# A helical minibinder against a leucine-rich patch of a polyketide cyclase

The starting design was an 82-residue minibinder, modelled with its second and third helices resting against a polyketide cyclase from Actinomycetes.

Target sequence: MTRLTVSVQQRLAAPVEDIWAVIDDTARYAEWVDGVLEVTAHHGTATVGETYSEHNRTLGPLTTRSVWTVGTIEPHSLRVDSGTGFAPLHDMVNTFRFEPLGTAATLMTYRVDCRVGLGPLGRLLAPVLRSSLTGQFHRSMATLEDVVLAERGIDQAGG

Starting binder: SRPLTPEEEAIKAEFDRLAPVFERKAEEKFGGSTDPRKRALLRLFQRNFDDVARAGGRPGVIEDALSNLQLLIVVVDILAAM

Predicted structure:
């Protein structure tokens, strides 16, 4: 079974603590994670060992339901979850890493490690999947930045 | 083997509707060829077809077969574009 790793970095013009506050709430993933249509069976703030479910757009017009387990939380630094039910991708491990760039910006890493199903066809599909996931991760991080900045604008205007 | 539930009957009906869609698309995109990609697609399709035929009594089998068929229809287009 073909292995696939996609890891992309992007600078977000927001403090790490503001970004973290959004990503720490798994109920909010549909607001910024590209391809997540809905999050269900969640417990709000992420806690190691807890699960949450997603309704995901996968390949072309297809959707699936996936289940994720929170594995590692290092506040403002690292989040690692493992997932199932994301055919044709199996054994998924999703990683968010954050490095502050001073007090106003953050370098975010969005990475997935997985295996590609479909037997020998998986090897042929891997470049397409790599390209698709790369674009999805960049869009997700851009949307996350937008969400965080919009909340900061509201807070500053209200205050 | 047990009778299918109404939900399973609906899933089987959708599978039966999509099976010829897959077959026509595979023939259209790879028709007449000895392409190993066509053979791999047809082998995966046949496995799902056989699972549906044997589905009475095993929960989830028909749902999985439909999911796999839907995936194969998309994969035909991806492979043909390569």
């Amino acid at each position: 079974m073909t292995r696939l790793t996609v890891s992309v970095q992007q600078r977000l013009a927001a403090p790490v603590e503001d970004i973290w506050a959004v990503i720490d709430d798994t109920a909010r993933y549909a607001e910024w994670v590209d391809g997540v249509l809905e999050v269900t069976a969640h417990h709000g703030t992420a806690t190691v060992g807890e699960t949450y479910s997603e309704h995901n757009r996968t390949l072309g017009p297809l959707t699936t339901r996936s289940v994720w387990t929170v594995g590692t939380i290092e506040p403002h630094s690292l989040r690692v979850d493992s997932g199932t039910g994301f055919a044709p991708l199996h054994d998924m491990v999703n990683t968010f890493r954050f490095e502050p760039l001073g007090t106003a910006a953050t370098l975010m890493t969005y990475r997935v490690d997985c295996r590609v199903g479909l037997g020998p066809l998986g090897r042929l599909l891997a470049p397409v999947l790599r390209s698709s996931l790369t674009g999805q991760f960049h869009r997700s991080m851009a949307t996350l930045e937008d969400v965080v900045l919009a909340e900061r604008g509201i807070d500053q205007a209200g205050g | 083997s047990r009778p299918l539930t109404p939900e399973e009957e609906a899933i089987k009906a959708e599978f039966d509707r999509l099976a010829p869609v897959f077959e026509r698309k595979a023939e259209e995109k790879f028709g007449g060829s000895t392409d190993p990609r066509k053979r791999a697609l047809l082998r995966l399709f046949q496995r799902n077809f056989d699972d549906v035929a044997r589905a009475g009594g095993r929960p989830g089998v028909i749902e999985d077969a439909l999911s796999n068929l839907q995936l194969l229809i998309v994969v035909v287009d991806i492979l043909a574009a390569m």

Helix 3 supplied most of the interface. Its Leu71, Val74, Val75, Ile78 and Leu79 covered a hydrophobic surface running from the target's strand residues Leu59 and Leu62 to its helical Leu121, Leu124, Leu125 and Val128. From helix 2, Arg37 lay against target Leu124, while Ala40 and Leu41 met target Leu121.

All structures and binding effects here were computed predictions, not measurements.

## Around the target's helical leucines

L79I was predicted to make the binder stick less tightly. Leu79, near the end of helix 3, had rested on target Leu121 and Leu124, and the variant could not be placed reliably. Isoleucine branches closer to the backbone, so shape may have mattered here as well as hydrophobicity.

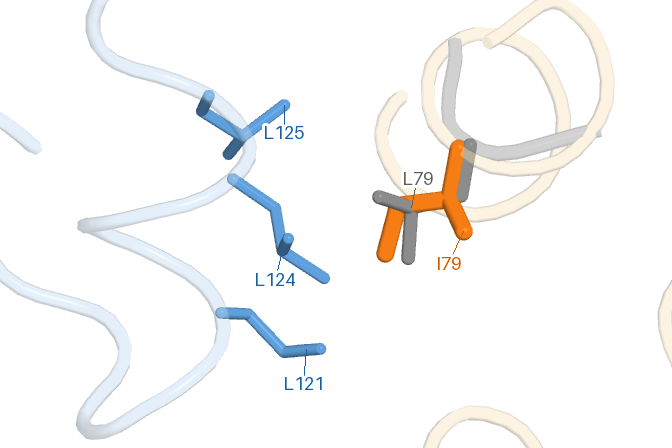
L79I is overlaid on the earlier pose beside target Leu121, Leu124 and Leu125, with the old side chain gray, the new one orange and target residues blue. Each close-up shows one of several predicted models, with close polar atoms joined by dashes; the text goes by what most predictions agree on, which may be fewer bonds.

A40G greatly weakened predicted binding. The binder's alanine had touched target Leu121, and with glycine no convincing arrangement emerged. Glycine removes the methyl group and tends to loosen helices, and either effect could have been responsible.

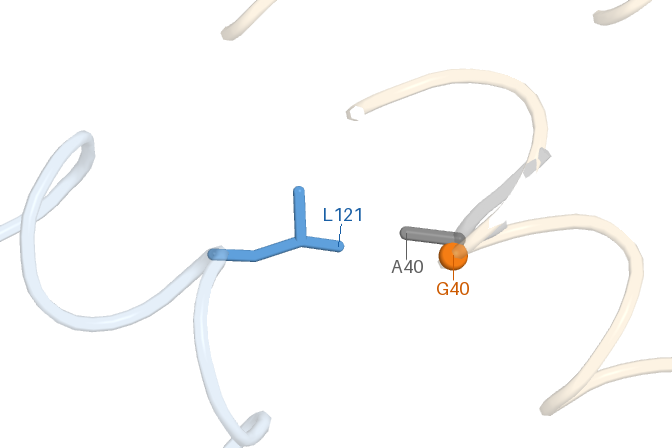
A40G is superimposed on the earlier pose next to target Leu121.

Following Q70Y and I78L together, the modelled complex was far less stable. On helix 3, Gln70 had only grazed target Leu62, whereas Ile78 had nestled among target Leu59, Leu125 and Val128. The variant's position was uncertain, and neither mutation could be blamed alone.

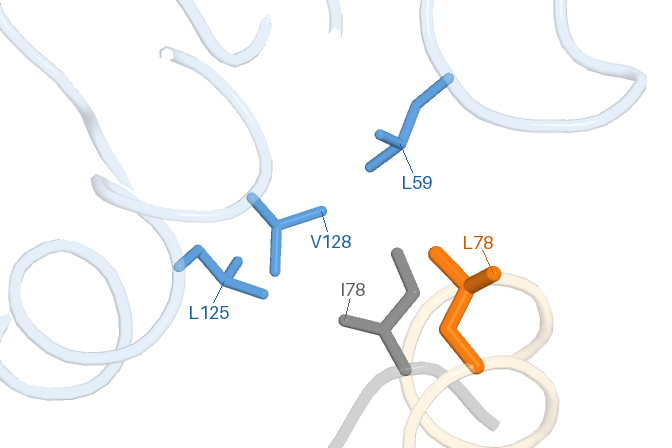
I78L is laid onto the earlier pose with target Leu59, Leu125 and Val128.

Put simply, M82V left the binder sticking about as before in the prediction. The terminal methionine had leaned on target Leu124, while valine merely brushed target Val128, suggesting that the tail contributed little. The mutation was not kept.

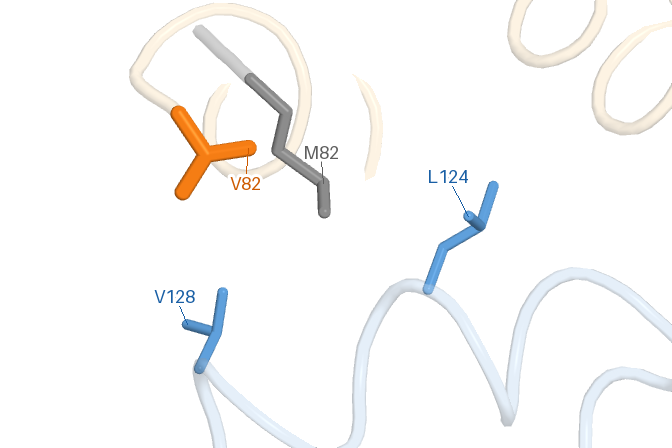
M82V is shown with target Leu124 and Val128.

R37N with V75M weakened computed binding. Binder Arg37 had contacted target Leu124, and binder Val75 target Leu125, but their replacements could not be located with confidence. Asparagine may have been too short, or methionine too long.

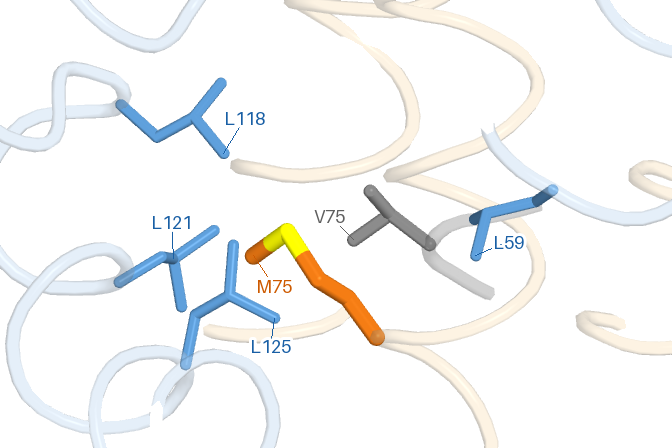
V75M appears among target Leu59, Leu118, Leu121 and Leu125.

After R37M alone, the complex was predicted to be much less stable. No dependable binding geometry remained, although methionine might seem a natural partner for target Leu124. Both replacements at this position removed a positive charge, which may have mattered, but the contacts did not explain the loss. The starting design remained the best design so far.

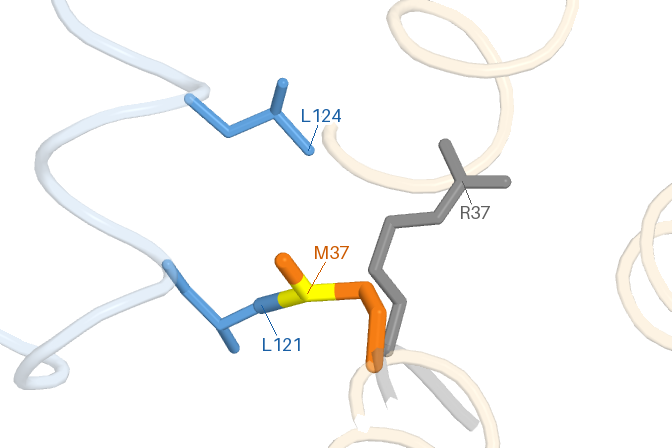
R37M is shown near target Leu121 and Leu124.

## The middle of helices 2 and 3

F45L made the binder stick more tightly in the model, and it was carried forward. Phe45 on helix 2 had no consistent target contact, and leucine only skimmed target Leu121. Elsewhere, binder Asn48 gained packing against that same leucine, while binder Arg37, Ala40 and Leu41 lost their packing on the target. The smaller side chain probably acted indirectly, letting helix 2 settle differently.

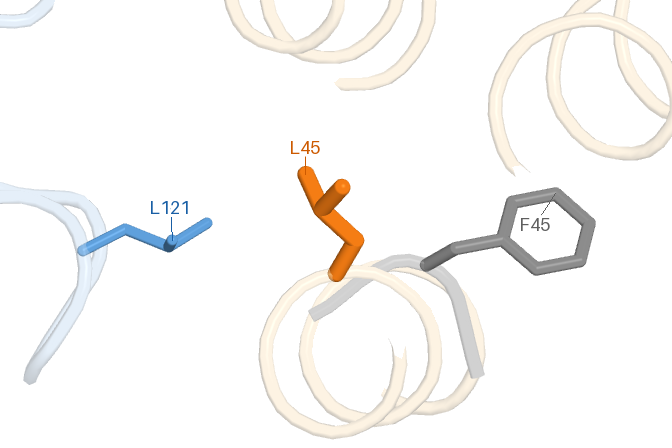
F45L is shown by target Leu121, with the old binder laid onto the new pose.

L72G, added to the F45L design, sharply weakened predicted binding. Binder Leu72 had made only light contact with target Leu118 and Leu121, yet the variant had no trustworthy placement. A glycine in mid-helix may have undermined helix 3 or the binder's own core.

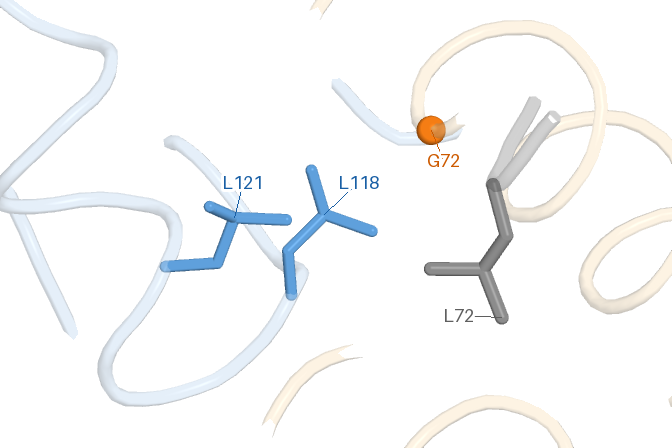
L72G is drawn with target Leu118 and Leu121.

Following L71F, the computed complex was more stable, and this mutation joined F45L in the best design so far. Binder Leu71 had contacted target Leu62, Pro88 and Leu118. Phenylalanine gave up Leu62, kept the others and reached target Leu59, Leu125 and Leu129, so its broad ring plausibly filled this hydrophobic hollow better.

Along the same helix, Asp64 came against target Ala87, and binder Ser67 hydrogen-bonded to that alanine's backbone. Binder Val74 lost its packing on target Pro61 and Leu62.

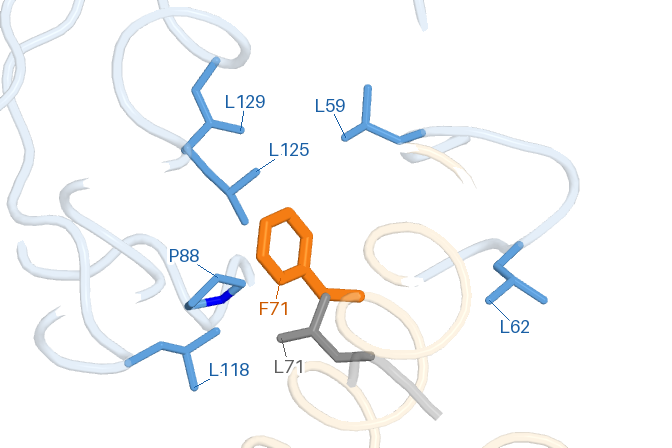
L71F is shown amid target Leu59, Leu62, Pro88, Leu118, Leu125 and Leu129.

## The flanks of the hydrophobic patch

E63Y and Q70Y together were predicted to make the binder stick far less tightly. Binder Glu63 had formed a salt bridge with target Arg65. Binder Gln70 had by now packed against target Leu62 and hydrogen-bonded to the backbone of target Thr63. The variant found no well-defined seat, possibly because the tyrosines disrupted these polar pairings, though their separate effects were unknown.

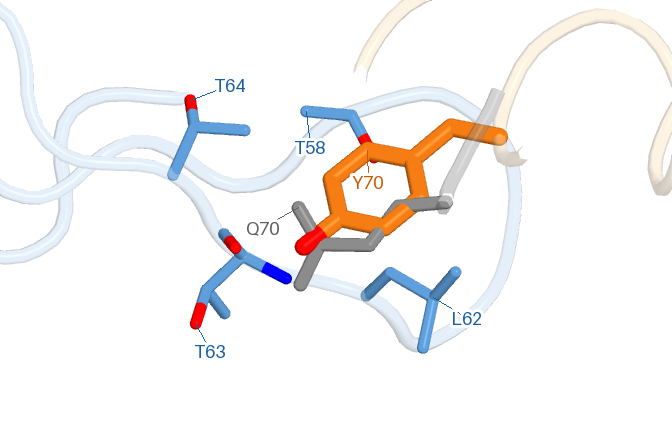
Q70Y is overlaid on the earlier pose with target Thr58, Leu62, Thr63 and Thr64.

L41V weakened modelled binding. Leu41 on helix 2 had just reached target Leu124, whereas valine made no lasting contact, and binder Leu79 moved against Leu124. Valine's shorter reach or lower helix propensity could account for the decline.

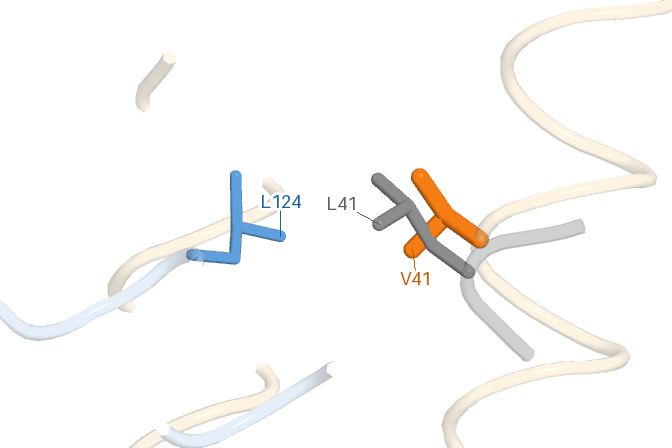
L41V is shown with target Leu124.

With N48I, the predicted complex was less stable. Asn48 on helix 2 had sat against target Leu118 and Leu121. Isoleucine held neither, although binder Leu44 picked up contact with Leu118. Extra hydrophobicity apparently could not replace the fit of asparagine, even beside leucines.

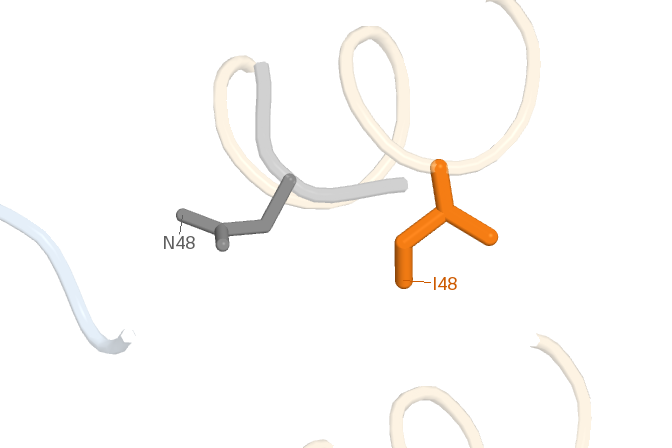
N48I is shown with the old binder laid onto the new pose and no target residue close enough to draw.

V74L was expected to make the binder stick less tightly. Val74 on helix 3 had touched target Leu59, and leucine kept that contact while adding target Leu62. The contacts therefore did not explain the result, although crowding was one possibility. The best design so far still carried only F45L and L71F.

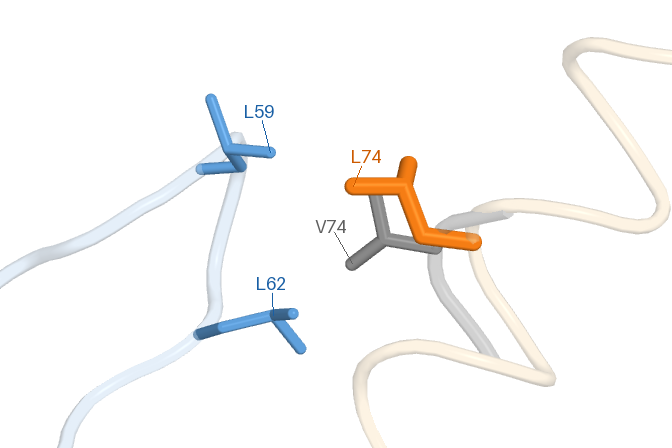
V74L is drawn against target Leu59 and Leu62.

## Helix 3 and the target's Ala87–Pro88 loop

N68Y with Q70Y weakened predicted binding. Binder Asn68 had rested on target Pro88. Tyr68 retained that contact, reached target Leu118 and hydrogen-bonded to the backbone of target Gly117, while its own backbone bonded to that of target Ala87. Binder Tyr70 contacted target Leu62 and Thr64 but lacked glutamine's hydrogen bond to target Thr63.

Other contacts shifted both ways. For example, binder Phe71 lost target Leu125 while binder Ile78 gained it, and binder Asn48 and Val75 both lost target Leu121. The bulky rings may have displaced better packing nearby.

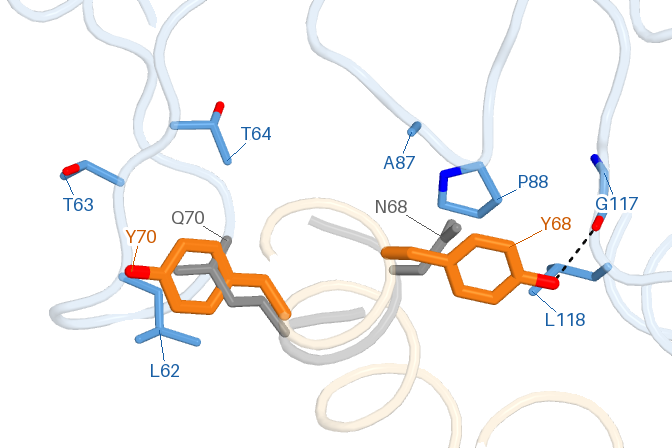
N68Y and Q70Y are shown with target Leu62, Thr63, Thr64, Ala87, Pro88, Gly117 and Leu118.

Following S67N and N68V, the modelled complex was more stable, and both were kept. Binder Asn67 stayed against target Ala87 without serine's hydrogen bond, and binder Val68 covered target Ala87 as well as Pro88. A compact nonpolar side chain may suit this alanine–proline surface, but neither mutation was tested alone.

Binder Phe71 and Val74 also regained target Leu62 and Pro61, respectively. Binder Asn48 exchanged its packing on target Leu121 for a hydrogen bond to the backbone of target Leu118, and binder Gln70 no longer packed against target Leu62.

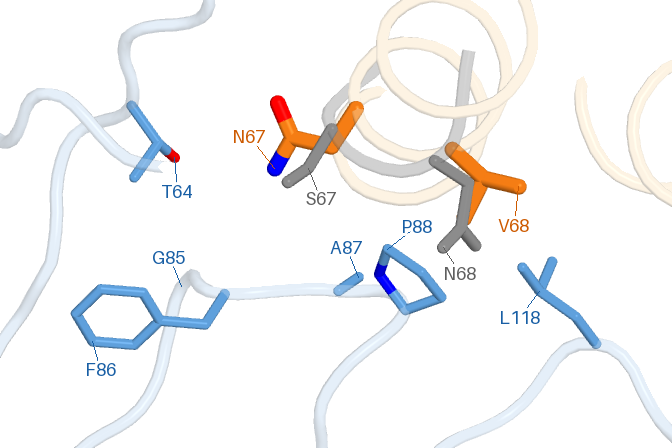
S67N and N68V are shown with target Thr64, Gly85, Phe86, Ala87, Pro88 and Leu118.

## The interface as a whole

The best design overall carried F45L, S67N, N68V and L71F. Its predicted binding was far better than that of the starting design, and its interface was modelled with confidence.

Final binder: SRPLTPEEEAIKAEFDRLAPVFERKAEEKFGGSTDPRKRALLRLLQRNFDDVARAGGRPGVIEDALNVLQFLIVVVDILAAM

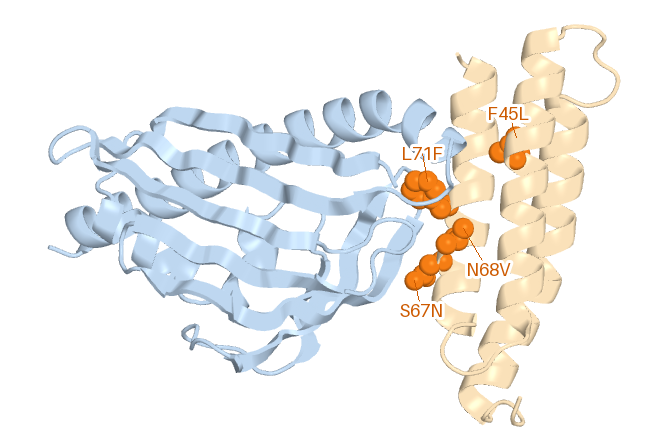
The whole final complex is shown with the target pale blue, the binder pale orange and side chains that differ from the start as orange spheres.

The predictions favored a closely fitted hydrophobic face on binder helix 3. An aromatic Phe71 anchored it among target Leu59, Leu62, Pro88 and Leu118, and the binder's aliphatic Leu72, Val74, Val75, Ile78 and Leu79 continued it. Against the target's Ala87–Pro88 loop, they favored the modestly sized pair Asn67 and Val68. On helix 2, they preferred leucine to phenylalanine at position 45, and a polar Asn48 able to bond to the target backbone.

The changes to avoid in the binder, by these predictions, were glycine at helical positions 40 and 72, β-branched replacements at 41, 48 and 79, leucine at 74 and, at least in the starting arrangement, replacement of Arg37. Every variant containing Q70Y also fared worse, though always alongside another mutation, so keeping the polar Glu63 and Gln70 was the safer choice. Even on this greasy surface, the predictions rewarded side chains of matching shape more reliably than added bulk or hydrophobicity.